Tuning a nanobody against a Niabella HPt domain-containing protein

The target is an HPt domain-containing protein from Niabella, possibly a single domain of it.

Target sequence: MLATMTEPVLHNAETPYNSLDYLKDLLGNDANAVNDILNEIKVQWQEDRLHLGQAVAATDLEEVKRLLHRIKSTFSPLGPGHVLYLGVVTNGESFLEKRGSLSGDQDYWQKFMEDTEQMVGALPKEAH

Starting nanobody, numbered sequentially along the chain: QVQLVESGGGLVQAGGSLRLSCAASGSISSIDHLGWYRQAPGKQRELVATIIGGSTKIYADSVKGRFTISRDNAKNTVYLQMNSLKPEDTAVYYCRHIVIDYDDADDYWGQGTQVTVSS

All structures and outcomes below are computed predictions that have not been checked by experiment.

The first variant combines H33Y in CDR1 with I100G and Y102F in CDR3, and predicted affinity falls sharply. In the starting binder, His33 rests against target Leu26, Ser76 and Pro77 and hydrogen-bonds to the Ser76 backbone, while Ile100 and Tyr102 engage target Tyr85. The variant cannot be placed reliably, and no one mutation can be blamed. The starting design remains the incumbent, the best so far, on which each variant is built.

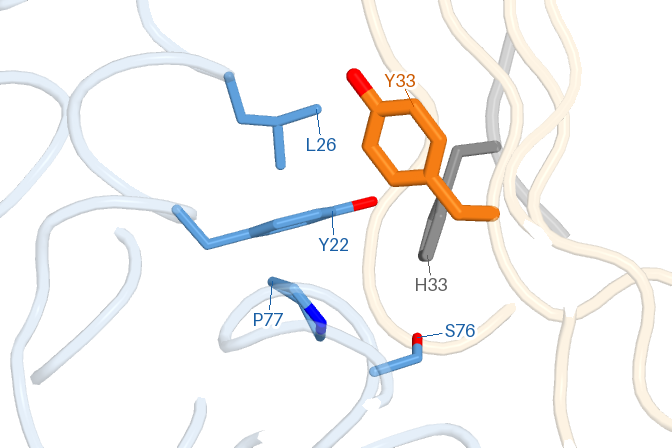
H33Y beside target Tyr22, Leu26, Ser76 and Pro77, with the old side chain gray, the new one orange and target residues blue. In every panel, a dashed line is a polar contact in that particular model; only those that persist from model to model count as bonds in the text.

With T56P, D103G and A105K, predicted binding is reduced. Proline still touches target Glu40 but lacks the hydrogen bond that Thr56 made to it. Position 103 stays peripheral, Lys105 trades target Pro80 for Tyr22, and binder His33 loses contact with target Pro77. Any of these losses could contribute.

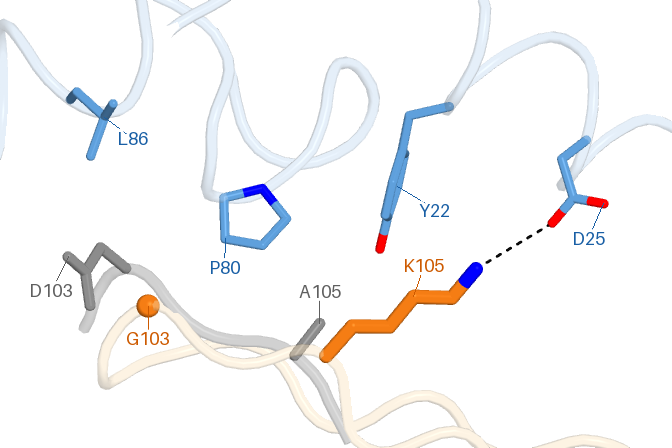
D103G and A105K with target Tyr22, Asp25, Pro80 and Leu86.

A variant carrying I58N, D103F and D104S underperforms badly in silico. In CDR2, Ile58 lay against target Ala33 and Ile37, whereas Asn58 hydrogen-bonds to Asp36. Phe103 spreads over a target patch including Tyr22, Pro80 and Tyr85, and Ser104 grazes target Leu26. The nanobody sits differently, so these new contacts may come at the expense of the original fit.

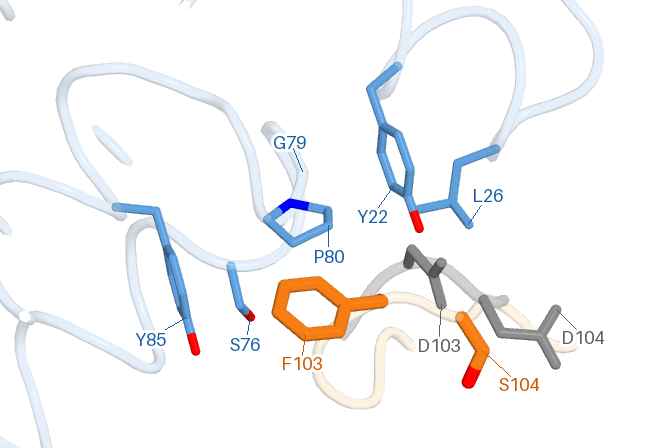
D103F and D104S near target Tyr22, Pro80 and Tyr85, with the old binder overlaid on the new pose.

I31F, in CDR1, is expected to reduce affinity. Ile31 has no lasting partner, while phenylalanine reaches target His69 and Ser73. The added contacts do not explain the decline.

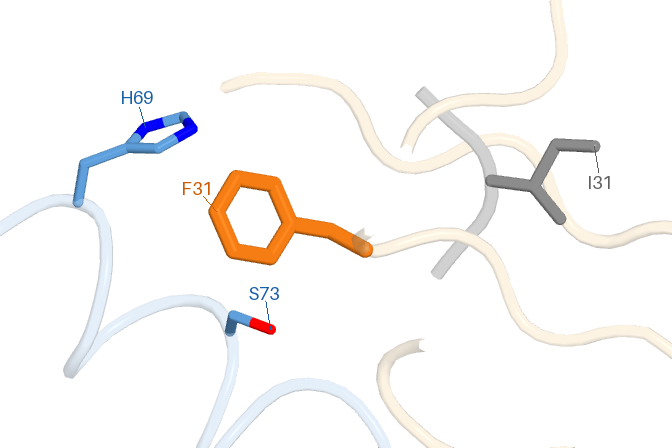
I31F near target His69 and Ser73, with the old binder overlaid on the new pose.

Predicted binding is greatly reduced by I100R. The binder's Ile100 leans on the ring of target Tyr85, and with arginine there the model finds no dependable arrangement. A long, charged side chain is probably a poor substitute for this compact nonpolar contact.

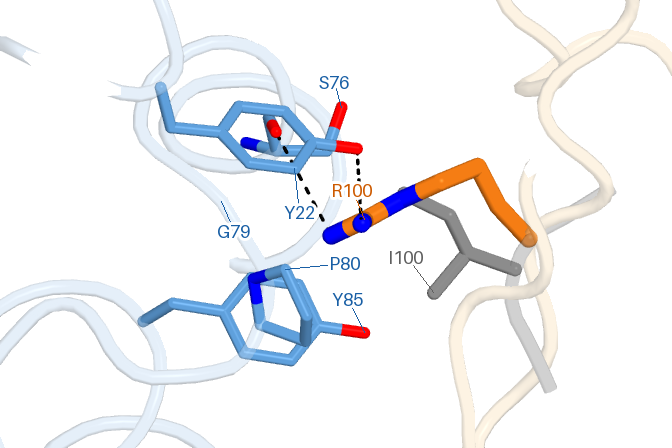
I100R with target Tyr22, Ser76, Pro80 and Tyr85.

With G54R, in CDR2, predicted affinity rises. Glycine has no side chain and made no stable contact. Arginine extends along target Gln44, Arg70, Ser73 and Thr74, hydrogen-bonds to Thr74 and forms a salt bridge with Asp48. Its length and charged tip appear to suit this polar patch well enough to outweigh the nearby positive charge of Arg70. This variant becomes the incumbent.

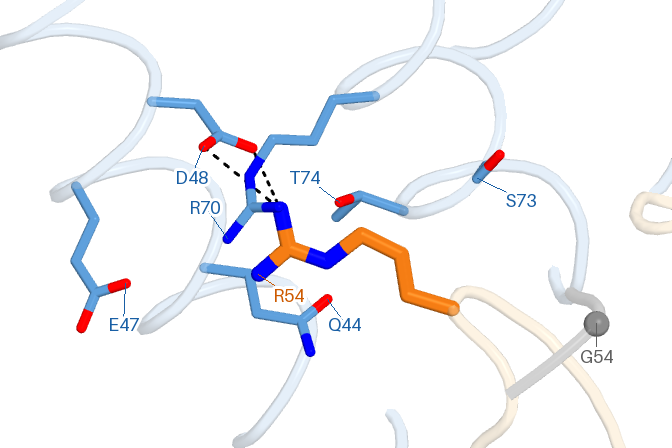
G54R among target Gln44, Asp48, Arg70 and Thr74, with the old binder overlaid on the new pose.

D101R leaves predicted binding essentially unchanged. Neither side chain at this CDR3 position keeps in touch with the target, which likely explains why even a charge reversal is tolerated. The incumbent stays.

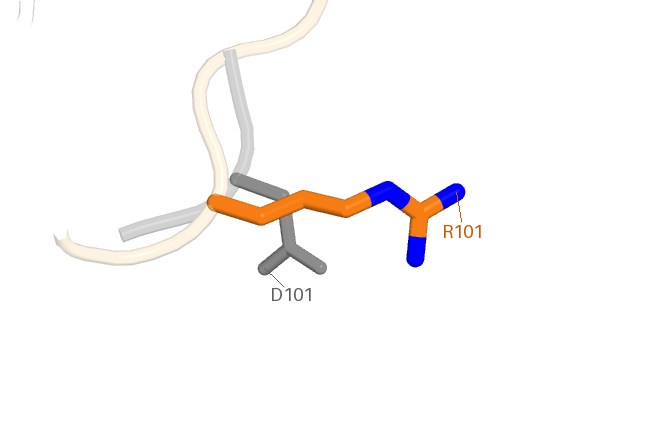
D101R, with no target residue near enough to be drawn.

Predicted affinity falls steeply with H33D. Histidine supplied both a ring against target Leu26 and a hydrogen bond to the backbone of target Ser76, and the aspartate variant yields no trustworthy complex. A shorter, negatively charged side chain plausibly fills this spot poorly and is costly to strip of water.

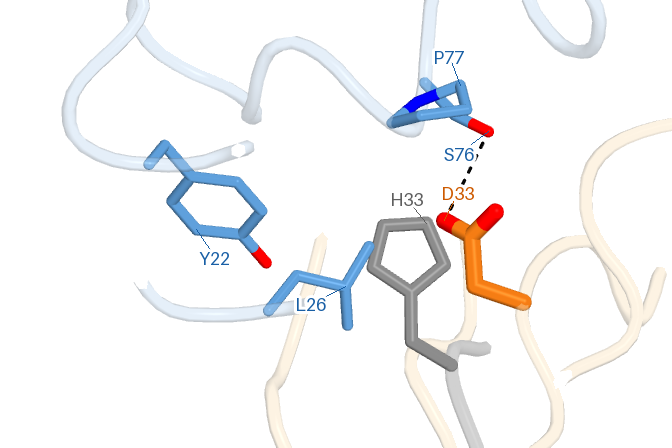
H33D with target Tyr22, Leu26, Ser76 and Pro77.

Together, I98V, D101R and A105Y outperform the incumbent in silico. Val98, like the isoleucine before it, only brushes target Tyr22 and Leu26, and Arg101 stays out of contact. Tyr105 keeps alanine's contact with target Pro80 and adds one with Tyr22. An aromatic side chain fits well against such rings, making A105Y the likeliest contributor, although it is not tested alone. All three mutations join G54R in the new incumbent.

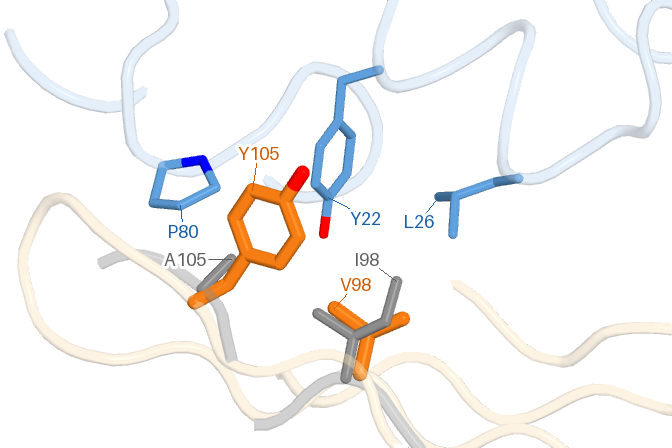
A105Y and I98V with target Tyr22, Leu26 and Pro80.

On this background, I31F leaves predicted affinity about level. Ile31 now touches target Ser73, and phenylalanine adds target His69 and Lys72. As before, reaching more of this helix brings no predicted benefit, and the mutation is not kept.

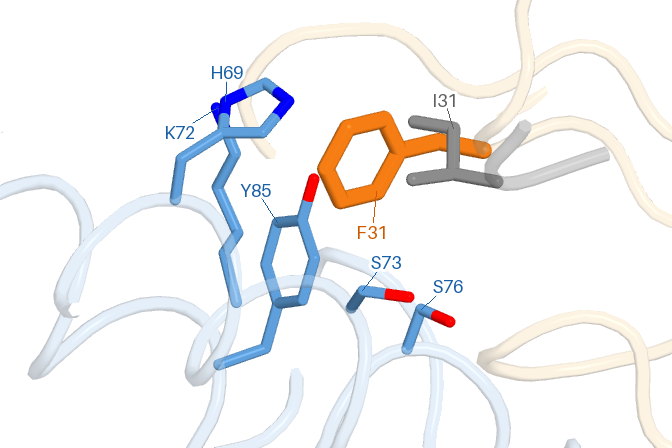
I31F with target His69, Lys72 and Ser73.

Combining I31F with T56I and D104S is expected to reduce affinity substantially. Phe31 makes the same contacts as it did alone, and Ser104 meets target Asn12. Thr56 lay against target Ile37, but Ile56 puts a nonpolar group beside the charged target Glu40. Binder Gln111 gains a hydrogen bond to target Thr4, while Arg54 loses target Gln44 and its salt bridge with Asp48. The disturbance in CDR2 is a plausible cause.

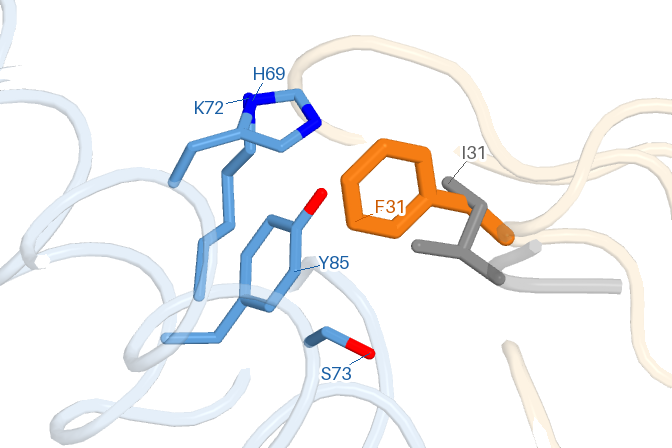
I31F with target His69, Lys72, Ser73 and Tyr85.

With D104S alone, predicted binding is unchanged. Asp104 skimmed target Pro80, whereas serine contacts target Asn12, and binder Asp103 gains a backbone hydrogen bond with target Ala13. These additions bring no evident advantage, so the incumbent stands. Since I31F and D104S are each neutral here, the preceding loss probably stems from T56I or from the combination.

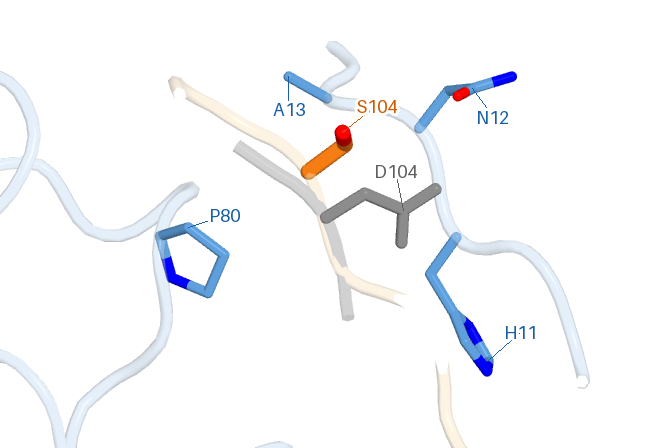
D104S with target His11, Asn12, Ala13 and Pro80.

I58N by itself underperforms by a wide margin in silico. Isoleucine's close contact with target Ala33 and Ile37 gives way to glancing touches. Asparagine is similar in size but polar, which suggests that this patch needs a hydrophobic partner. The mutation may also account for much of the loss when it accompanied D103F and D104S.

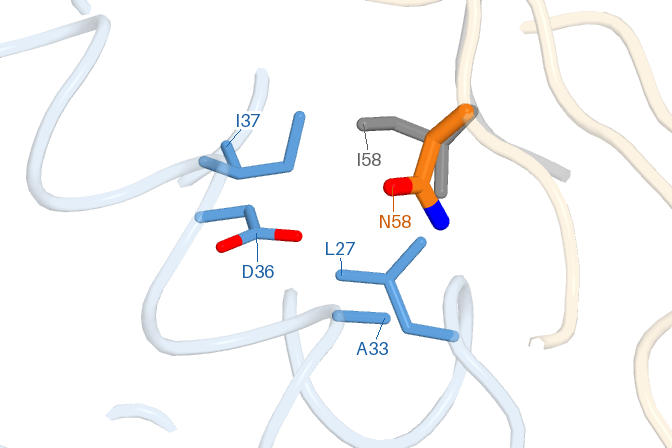
I58N with target Leu27, Ala33, Asp36 and Ile37.

I52L makes no appreciable difference to predicted binding. Leucine preserves this CDR2 position's contacts with target Ile37 and Pro77 and also reaches Leu27. The nonpolar surface seems to accept either isomer, and the incumbent keeps Ile52.

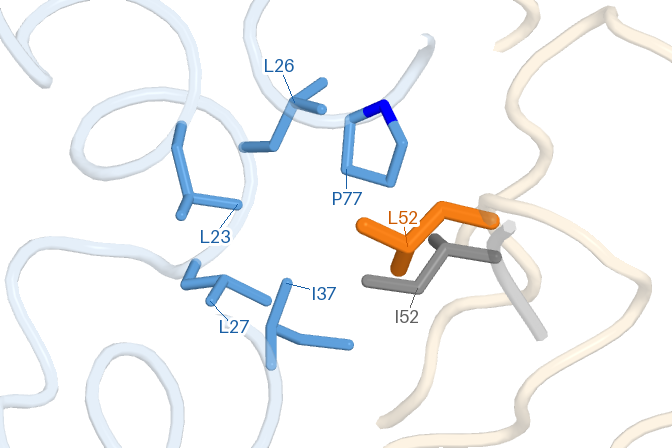
I52L with target Leu27, Ile37 and Pro77.

When S30D, H33D and I58N come together, predicted affinity falls far below the incumbent's. Asp30 gains a hydrogen bond to target His69. Asp33 retains histidine's hydrogen bond to target Tyr22 and its contact with Leu26 but lets go of Ser76, and Asn58 again loses the close fit to target Ala33 and Ile37. H33D and I58N have each been damaging alone, so any effect of S30D is hidden.

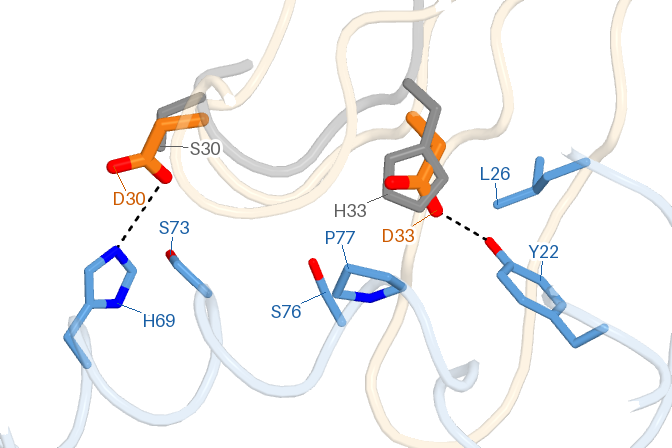
H33D and S30D with target Tyr22, Leu26, His69 and Ser76.

H33D, tried alone on the current incumbent, strongly reduces predicted binding. Aspartate still hydrogen-bonds to target Tyr22 and touches Leu26, but histidine's snug fit against Tyr22 and Ser76 is gone, as is its bond to the Ser76 backbone. Binder Arg54 also loses its links to target Gln44 and Asp48 and its hydrogen bond to Thr74. New contacts with target Ser73, Tyr85 and Thr90 do not compensate. His33 may therefore help seat the neighboring loops.

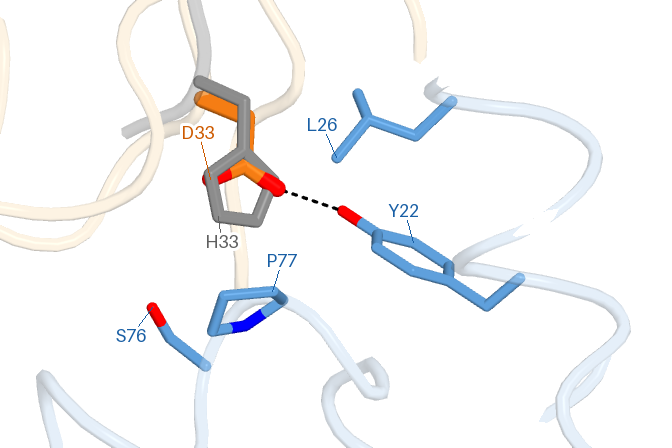
H33D beside target Tyr22, Leu26, Ser76 and Pro77.

R96Y, at the base of CDR3, is expected to reduce affinity severely. Arg96 grips target Asp25 through a salt bridge and a hydrogen bond to its backbone, while the uncharged tyrosine finds no consistent partner. The nanobody shifts: Ile100 meets target Ser76, but His33 and Arg54 lose their hydrogen bonds to target Tyr22 and Thr74, respectively. The charge pair appears to anchor the binder's orientation.

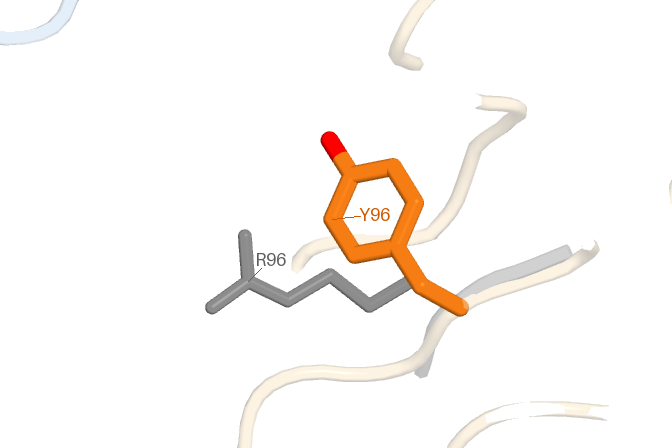
R96Y, with the old binder overlaid on the new pose and no target residue near enough to be drawn.

The variant with H33M, G53L and V98T underperforms in silico. Met33 holds on to target Leu26 but makes neither of histidine's hydrogen bonds, and Thr98 remains marginal. Leu53 reaches target Glu40, Ile41, Thr74 and Pro77, where glycine made little contact. The nanobody moves, however, and its framework loses both the hydrogen bond from Tyr37 to the backbone of target Leu26 and the contact of Leu47 with target Leu27. The losses seem to outweigh the gains, though the mutations' effects cannot be separated.

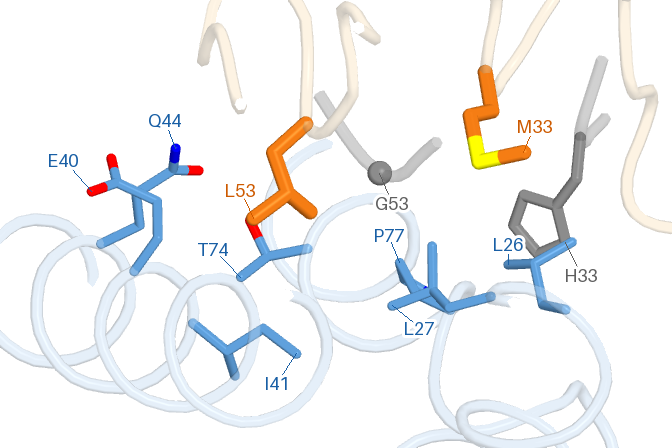
G53L and H33M with target Leu26, Glu40, Ile41, Thr74 and Pro77.

The best design overall carries G54R, I98V, D101R and A105Y. Its predicted binding is greatly improved over the start, and its interface is modelled with confidence.

Final sequence: QVQLVESGGGLVQAGGSLRLSCAASGSISSIDHLGWYRQAPGKQRELVATIIGRSTKIYADSVKGRFTISRDNAKNTVYLQMNSLKPEDTAVYYCRHVVIRYDDYDDYWGQGTQVTVSS

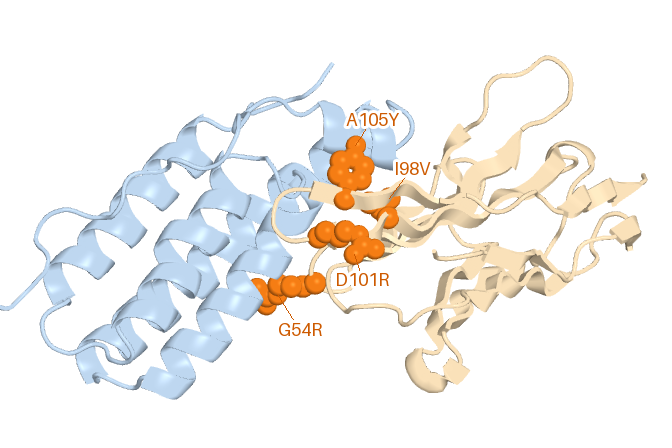
The final complex, with the target pale blue, the binder pale orange and the side chains from G54R, I98V, D101R and A105Y as orange spheres.

Against this target, the predictions favor a binder with well-placed polar anchors: His33 against target Tyr22, Leu26 and Ser76, Arg96 paired with target Asp25, and Arg54 reaching target Asp48 and Thr74. They also favor aliphatic side chains around target Ile37, with isoleucine at binder position 58 and either isoleucine or leucine at 52. In CDR3, a nonpolar Ile100 and probably an aromatic Tyr105 suit the surface around target Pro80, while framework Tyr37 and Leu47 cover target Leu26 and Leu27.

The predictions argue against aspartate at binder position 33, asparagine at 58, tyrosine at 96 and arginine at 100, and suggest caution in replacing Thr56. Positions 101 and 104 tolerate the mutations tried, and a larger side chain at 31 offers no gain. Extra contacts at the edge appear to be worth little, especially when they come with a shift that loosens the anchors.